A nanobody against a putative ACR protein from Bulleidia extructa

A histidine on one of the target's loops sits at the heart of this site, with three of the nanobody's aromatic rings gathered against it. The target is a putative ACR of the COG1430 family from Bulleidia extructa, possibly a single domain of it. Every structure and binding effect here is computed, not measured.

Target: MNQKVLILSDRTEIPVRVADTFWLRLKGLMFDKSLEGGLFFPNVSRVHTNFMRFTIDVVYLDQTMKVLDWETLPAWRIGKKVKQAKHVLELNQGVAQSFKKGEQIKEKEHEY

Starting nanobody: EVQLVESGGGLVQAGGSLRLSCVASGITLEGHYTAWYRQPPGNERDWVATIFEDKTFYADSVKGRFTVSRDNAKNTLYLQMNSLEPEDTATYYCWDFDDDIWGQGTLVTVSS

The two are predicted to dock like this:
Amino acid sequence: MNQKVLILSDRTEIPVRVADTFWLRLKGLMFDKSLEGGLFFPNVSRVHTNFMRFTIDVVYLDQTMKVLDWETLPAWRIGKKVKQAKHVLELNQGVAQSFKKGEQIKEKEHEY
Amino acid sequence: EVQLVESGGGLVQAGGSLRLSCVASGITLEGHYTAWYRQPPGNERDWVATIFEDKTFYADSVKGRFTVSRDNAKNTLYLQMNSLEPEDTATYYCWDFDDDIWGQGTLVTVSS
């Protein structure tokens, strides 16, 4: 799974793993108490938290990586439908509050 | 045109059995994350069972009594419900996560 760093407009850096569609469906079975960093799902607009044992934050992005919306999503829920969403970012609860609607997110490769 | 159509609901005595069907058109269910949910009267939709590839998962309340399956040739999702209890009374919905589409539901009423 590729790793990247997302850069917010205030220069906050958020490390993420670029997750495939398998993770989108069964990620709840892979984690016990928290995500390890963020999960970035390119070309995905809907998510669910089935099989999870904790609450997460979900950030919805348009095609250009602009923040459309975010929500805090308990386990065993289906994420909301966000118009124009093209990518989704899943974060530990509380992290999404660093994101601002309309903010342009940038990417760089993860450094060791 | 993309749709899911559930059938097989009805009135049944406690201890009885029903088999629900969900026929898909306009999409292919093979390989998809597809699930059954139910909405008891006056309550929210609750997860019942999921099939993804060859794996099946069940809510604790239905384990051992319900079986989810898929016939790829008929493009149909099934829910075999045995040992029905009055608490199983609900409208049953099928959901295809991959295409973000719900069926219209089929009512199951279990009398004591």

Residues are numbered sequentially along each chain, without an antibody scheme. On the target, His48 lies between the basic pair Arg46 and Lys81 and the loop residues Asn50 and Phe51, with Trp76 and Ile78 nearby. Phe22, Arg25, Leu26 and Leu29 add a largely helical patch. The binder engages the site with all three CDRs and with framework residues Tyr37, Trp47 and Trp102. Each step is compared with the reference, the best design so far, initially the starting nanobody.

Step 1. F97L replaces a CDR3 ring that lies against the target's Leu24, Arg25, Arg46, Val47 and His48. Computed binding goes down sharply, and the complex cannot be placed reliably. A branched aliphatic side chain may be a poor substitute in these largely polar surroundings.

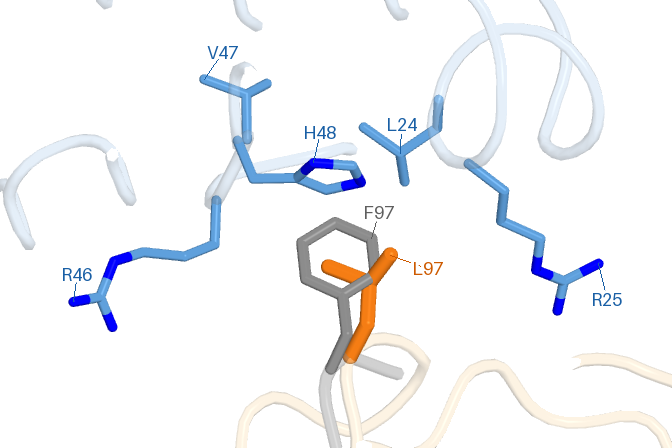
F97L near target Leu24, Arg25, Arg46, Val47 and His48, with the old side chain gray, the new one orange and the target's residues blue. Only one of the repeated predictions is pictured each time, with dashes for its possible hydrogen bonds; a bond that most other predictions lack is treated as absent in the text.

Step 2. F97M+D98V changes the same ring and its neighbor Asp98, which forms a salt bridge with target Arg25. The pair is strongly disfavored by the calculation. No trustworthy model emerges, and the cost of losing the ring cannot be separated from that of losing the charge.

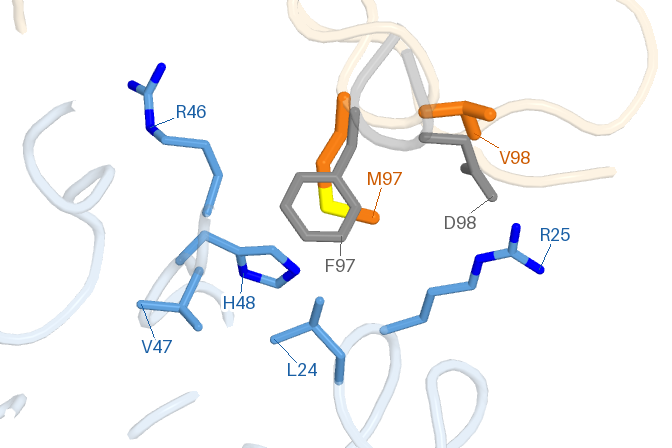
F97M+D98V with target Leu24, Arg25, Arg46, Val47 and His48.

Step 3. Y33H alters CDR1, where the tyrosine rests on target Arg25, His48 and Phe51 and hydrogen-bonds to Asn50. The variant is predicted to bind far worse. Its placement is uncertain, but histidine may give up the tyrosine's reach without offering a useful polar interaction in return.

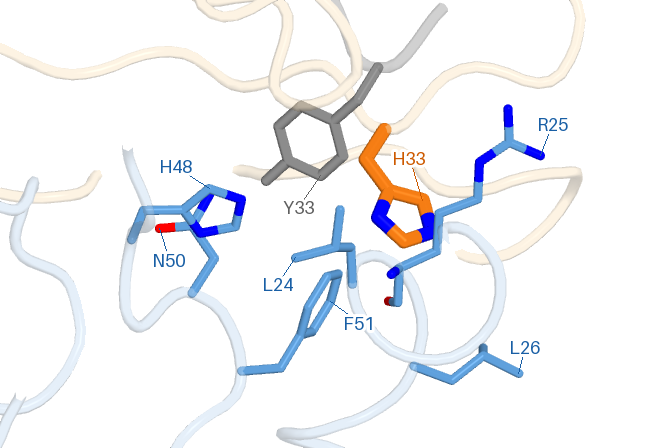
Y33H amid target Arg25, His48, Asn50 and Phe51.

Step 4. F52L+D100R touches both sides of the site. CDR2's Phe52 covers target Phe22, Arg25 and Leu26, while CDR3's Asp100 lies against Arg46 and forms salt bridges with it and Lys81. The result is a large predicted loss, with no dependable binding mode. An arginine facing two positive charges is a plausible cause, though the leucine may contribute.

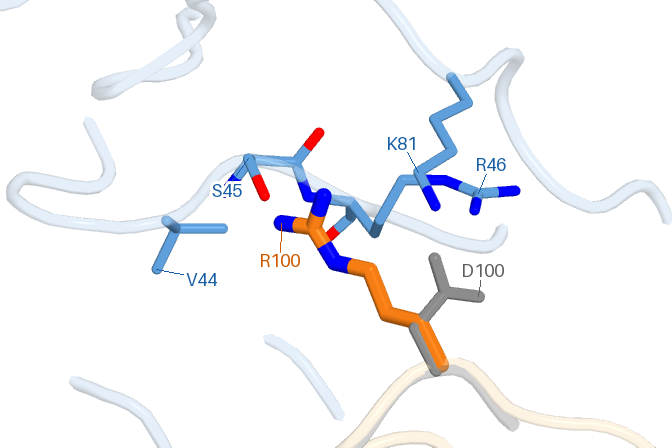
D100R, overlaid on the earlier pose, with target Val44, Ser45, Arg46 and Lys81.

Step 5. D98Q+D100Q neutralizes the two CDR3 aspartates that pair with target Arg25, Arg46 and Lys81. This design is far inferior by the score, and its docking is unresolved. Amides can hydrogen-bond but cannot balance a positive charge, which may matter at one or both positions.

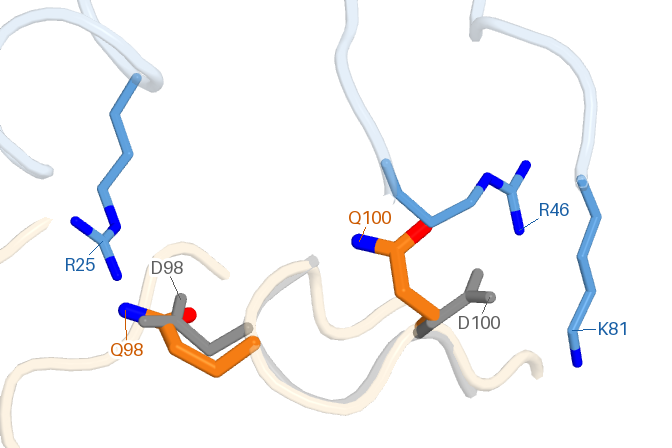
D98Q+D100Q, overlaid on the earlier pose, with target Arg25, Arg46 and Lys81.

Step 6. F52Y adds a hydroxyl to the ring that covers target Phe22, Arg25 and Leu26. Computed binding falls steeply. There is no reliable structure to inspect, but the patch may have neither room nor a partner for the extra polar group.

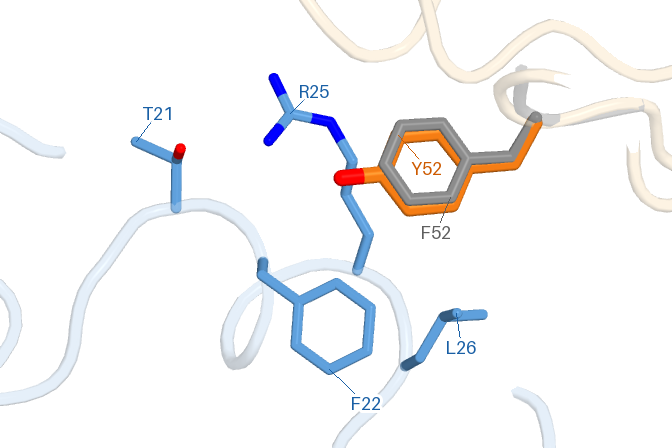
F52Y, overlaid on the earlier pose, with target Thr21, Phe22, Arg25 and Leu26.

Step 7. D98E lengthens the acid paired with target Arg25 by one methylene. It is predicted to bind worse, though less drastically than the preceding variants. The pose is again uncertain, and evidently keeping the charge is not enough. The starting nanobody remains the reference.

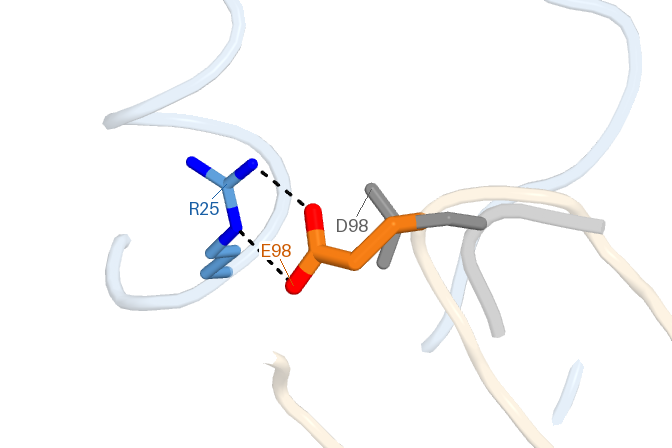
D98E beside target Arg25.

Step 8. Y33E+F97Q replaces two rings that both touch target Arg25 and His48, with Tyr33 also reaching Asn50 and Phe51, and Phe97 reaching Leu24, Arg46 and Val47. The calculation returns a large predicted gain, and this becomes the reference. Glu33 hydrogen-bonds to His48, and Gln97 to the backbone of Arg46. Elsewhere, binder Lys55 and Phe57 pick up target Phe22 and Trp47 picks up Asn50, while Phe52 loses Leu26. Directed hydrogen bonds seem to suit this polar loop better than broad aromatic cover, although neither mutation can be credited alone.

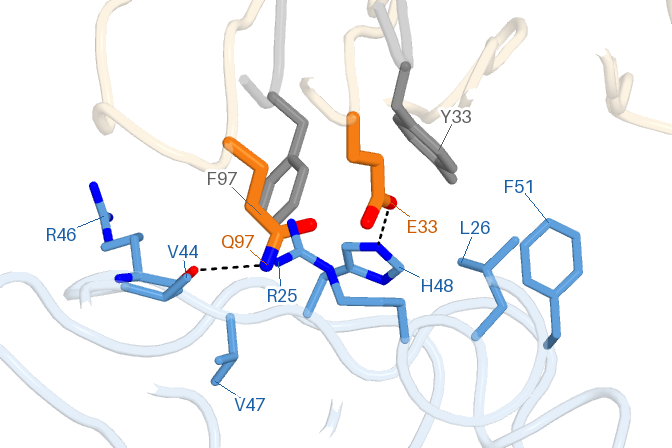
Y33E+F97Q with target Arg25, Arg46, Val47, His48 and Phe51.

Step 9. F57E+D100Y removes the CDR2 ring lying across target Phe22, Leu26, Leu29 and Phe51, along with the acid bridging Arg46 and Lys81. Computed binding goes far down, and no convincing complex forms. A charge in a hydrophobic patch and the loss of two salt bridges could each be responsible.

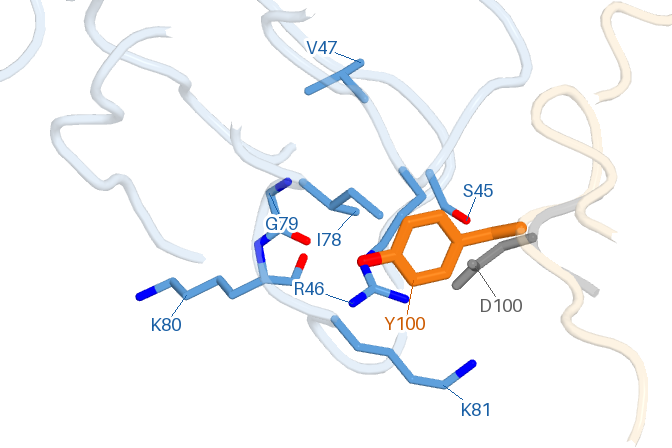
D100Y, overlaid on the earlier pose, with target Arg46, Val47, Ile78 and Lys81.

Step 10. E33Q+F52Y changes the glutamate bonded to target His48 and the phenylalanine now resting on Phe22 and Arg25. The calculation strongly disfavors the combination and leaves its orientation in doubt. F52Y was already costly alone, so this says little about whether position 33 needs its charge.

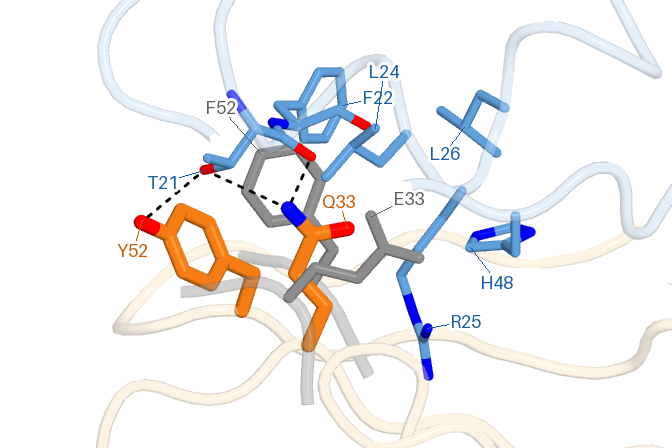
E33Q+F52Y with target Phe22, Arg25, Leu26 and His48.

Step 11. D98L exchanges the aspartate paired with target Arg25 for a hydrophobic side chain. The variant is superior by the score and becomes the reference, keeping Glu33 and Gln97. Leu98 only grazes Arg25, Asn43 and Val44. Binder Phe52 regains target Leu26, while Trp47 loses Asn50. These contacts hardly explain the predicted gain, but in this background the salt bridge is dispensable, perhaps because it barely repays the cost of stripping water from the acid.

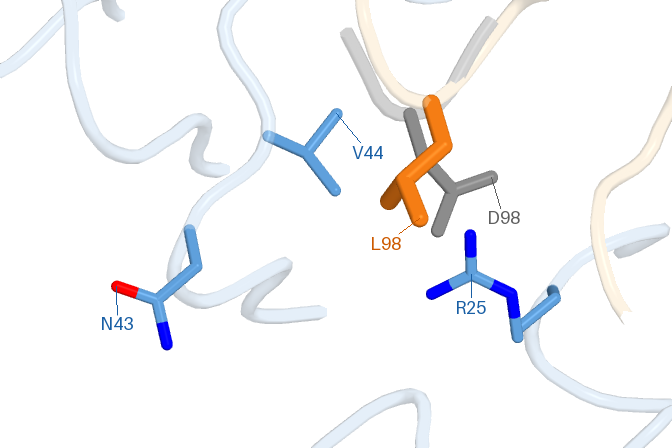
D98L near target Arg25, Asn43 and Val44.

Step 12. F52H puts a smaller, polar ring in place of the one spanning target Phe22, Arg25 and Leu26. A large predicted loss follows. His52 keeps only Phe22, suggesting that the size and nonpolar face of the phenyl ring are needed to cover all three.

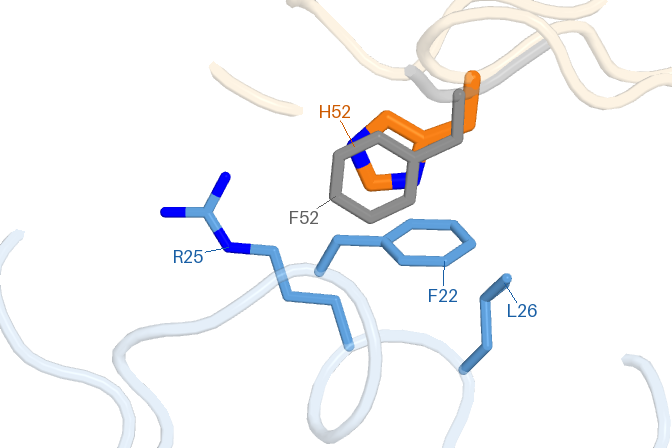
F52H with target Phe22, Arg25 and Leu26.

Step 13. D100A trims the acid between target Arg46 and Lys81 to a methyl group. It is predicted to bind much worse, with no settled docking. This single mutation isolates position 100, and since alanine is unlikely to clash, the missing carboxylate is the probable cause.

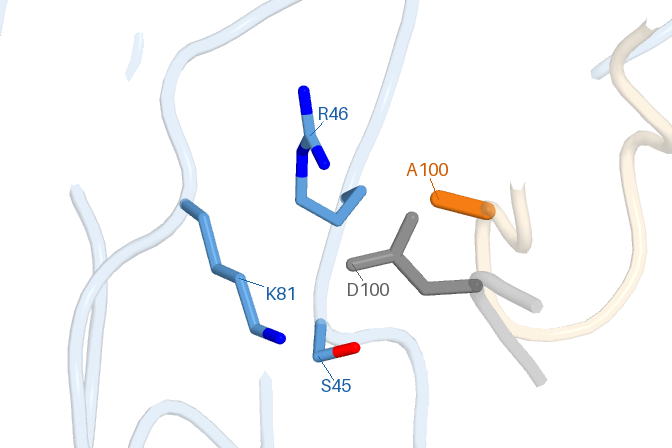
D100A with target Ser45, Arg46 and Lys81.

Step 14. D100Y, this time alone, sets an aromatic ring where the aspartate meets target Arg46 and Lys81. Computed binding drops heavily, and the model is unreliable. A ring can stack against cations, but here that apparently cannot replace the salt bridges. This mutation could account for step 9 by itself.

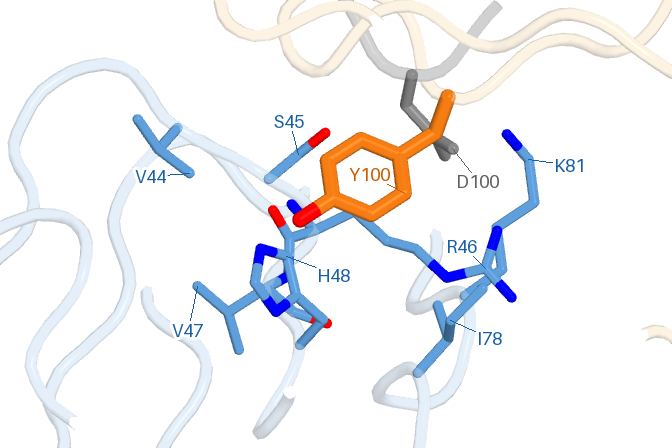
D100Y, overlaid on the earlier pose, with target Arg46, His48, Ile78 and Lys81.

Step 15. L98R+D100Y combines that tyrosine with an arginine in place of the leucine brushing target Arg25, Asn43 and Val44. By the score it is far inferior. The nanobody shifts, and Arg98 finds no stable partner. Tyr100 lies against Arg46, Val47, His48 and Ile78 and hydrogen-bonds to the His48 backbone. Binder Glu33 switches from His48 to Asn50, and binder Asp46 pairs with target Arg77, while Trp47 loses target Phe51 and Phe52 loses Phe22. The new contacts apparently do not repay the lost salt bridges and packing.

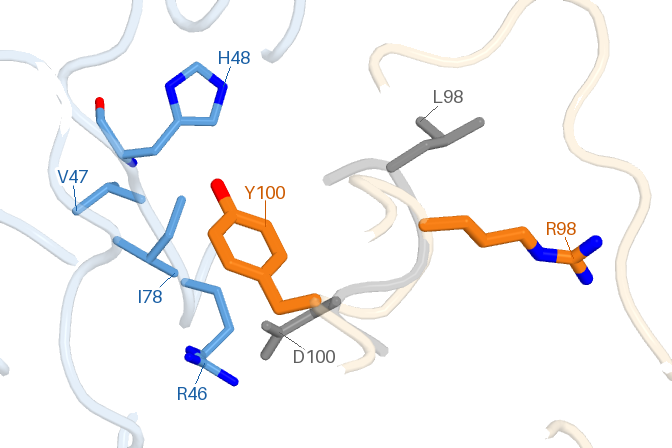
L98R+D100Y, with the old binder overlaid on the new pose, near target Arg46, Val47, His48 and Ile78.

Step 16. F52M substitutes a flexible hydrophobic chain for the ring on target Phe22, Arg25 and Leu26. The predicted loss is large. Like histidine, methionine holds only Phe22, so hydrophobicity alone seems insufficient without the broad, flat shape.

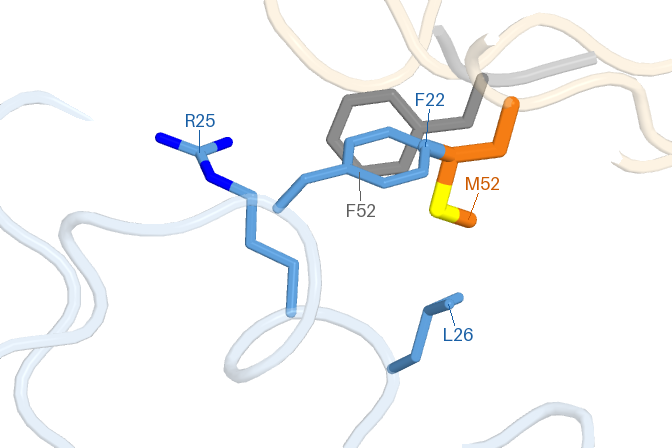
F52M with target Phe22, Arg25 and Leu26.

Step 17. F57Y+D100E makes two conservative changes, to the ring on target Phe22, Leu26, Leu29 and Phe51 and to the acid at Arg46 and Lys81. The pair is heavily disfavored by the calculation and yields no credible arrangement. The hydroxyl may disturb the hydrophobic patch, or the longer acid may overshoot its partners.

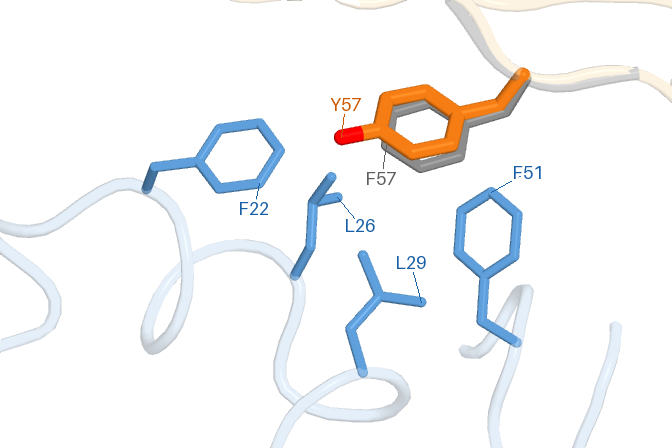
F57Y, overlaid on the earlier pose, with target Phe22, Leu26, Leu29 and Phe51.

Step 18. E33G+F52Y deletes the side chain bonded to target His48 and adds a hydroxyl to the ring over Phe22, Arg25 and Leu26. Computed binding goes sharply down, and the docking is indeterminate. As in step 10, the tyrosine obscures any contribution from position 33.

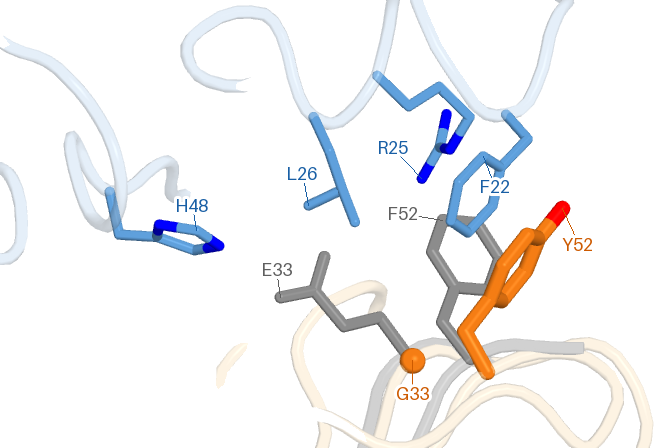
E33G+F52Y with target Phe22, Arg25, Leu26 and His48.

The best design is that of step 11, carrying Y33E+F97Q+D98L. It is predicted to bind far better than the starting nanobody, and its interface is modelled with confidence.

Final nanobody: EVQLVESGGGLVQAGGSLRLSCVASGITLEGHETAWYRQPPGNERDWVATIFEDKTFYADSVKGRFTVSRDNAKNTLYLQMNSLEPEDTATYYCWDQLDDIWGQGTLVTVSS

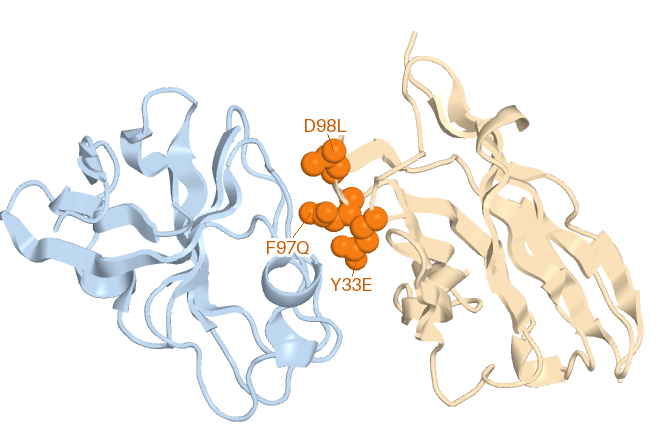
The final complex, with the target pale blue, the binder pale orange and the side chains that differ from the start as orange spheres.

The predictions favor a binder that meets the polar center of this site with hydrogen bonds: Glu33 to target His48 and Gln97 to the Arg46 backbone, a benefit seen only as a pair. They favor a short acid, Asp100, at target Arg46 and Lys81, whereas position 98 does better with a lightly touching leucine than with its salt bridge to Arg25.

On the hydrophobic flank, they favor phenylalanine at binder position 52, over target Phe22, Arg25 and Leu26. Binder Phe57 covers target Phe22, Leu26, Leu29 and Phe51, though it was never changed alone. The binder's Tyr37, Trp47, Trp95 and Trp102, all unvaried, complete the interface around target Arg46, His48, Asn50, Phe51, Trp76 and Ile78.

The calculations argue against removing the acid at 100 and against tyrosine, histidine or methionine at 52. In the starting background they also disfavor histidine at 33, leucine at 97 and glutamate at 98, so chemical similarity is a poor guide to what this site is predicted to accept.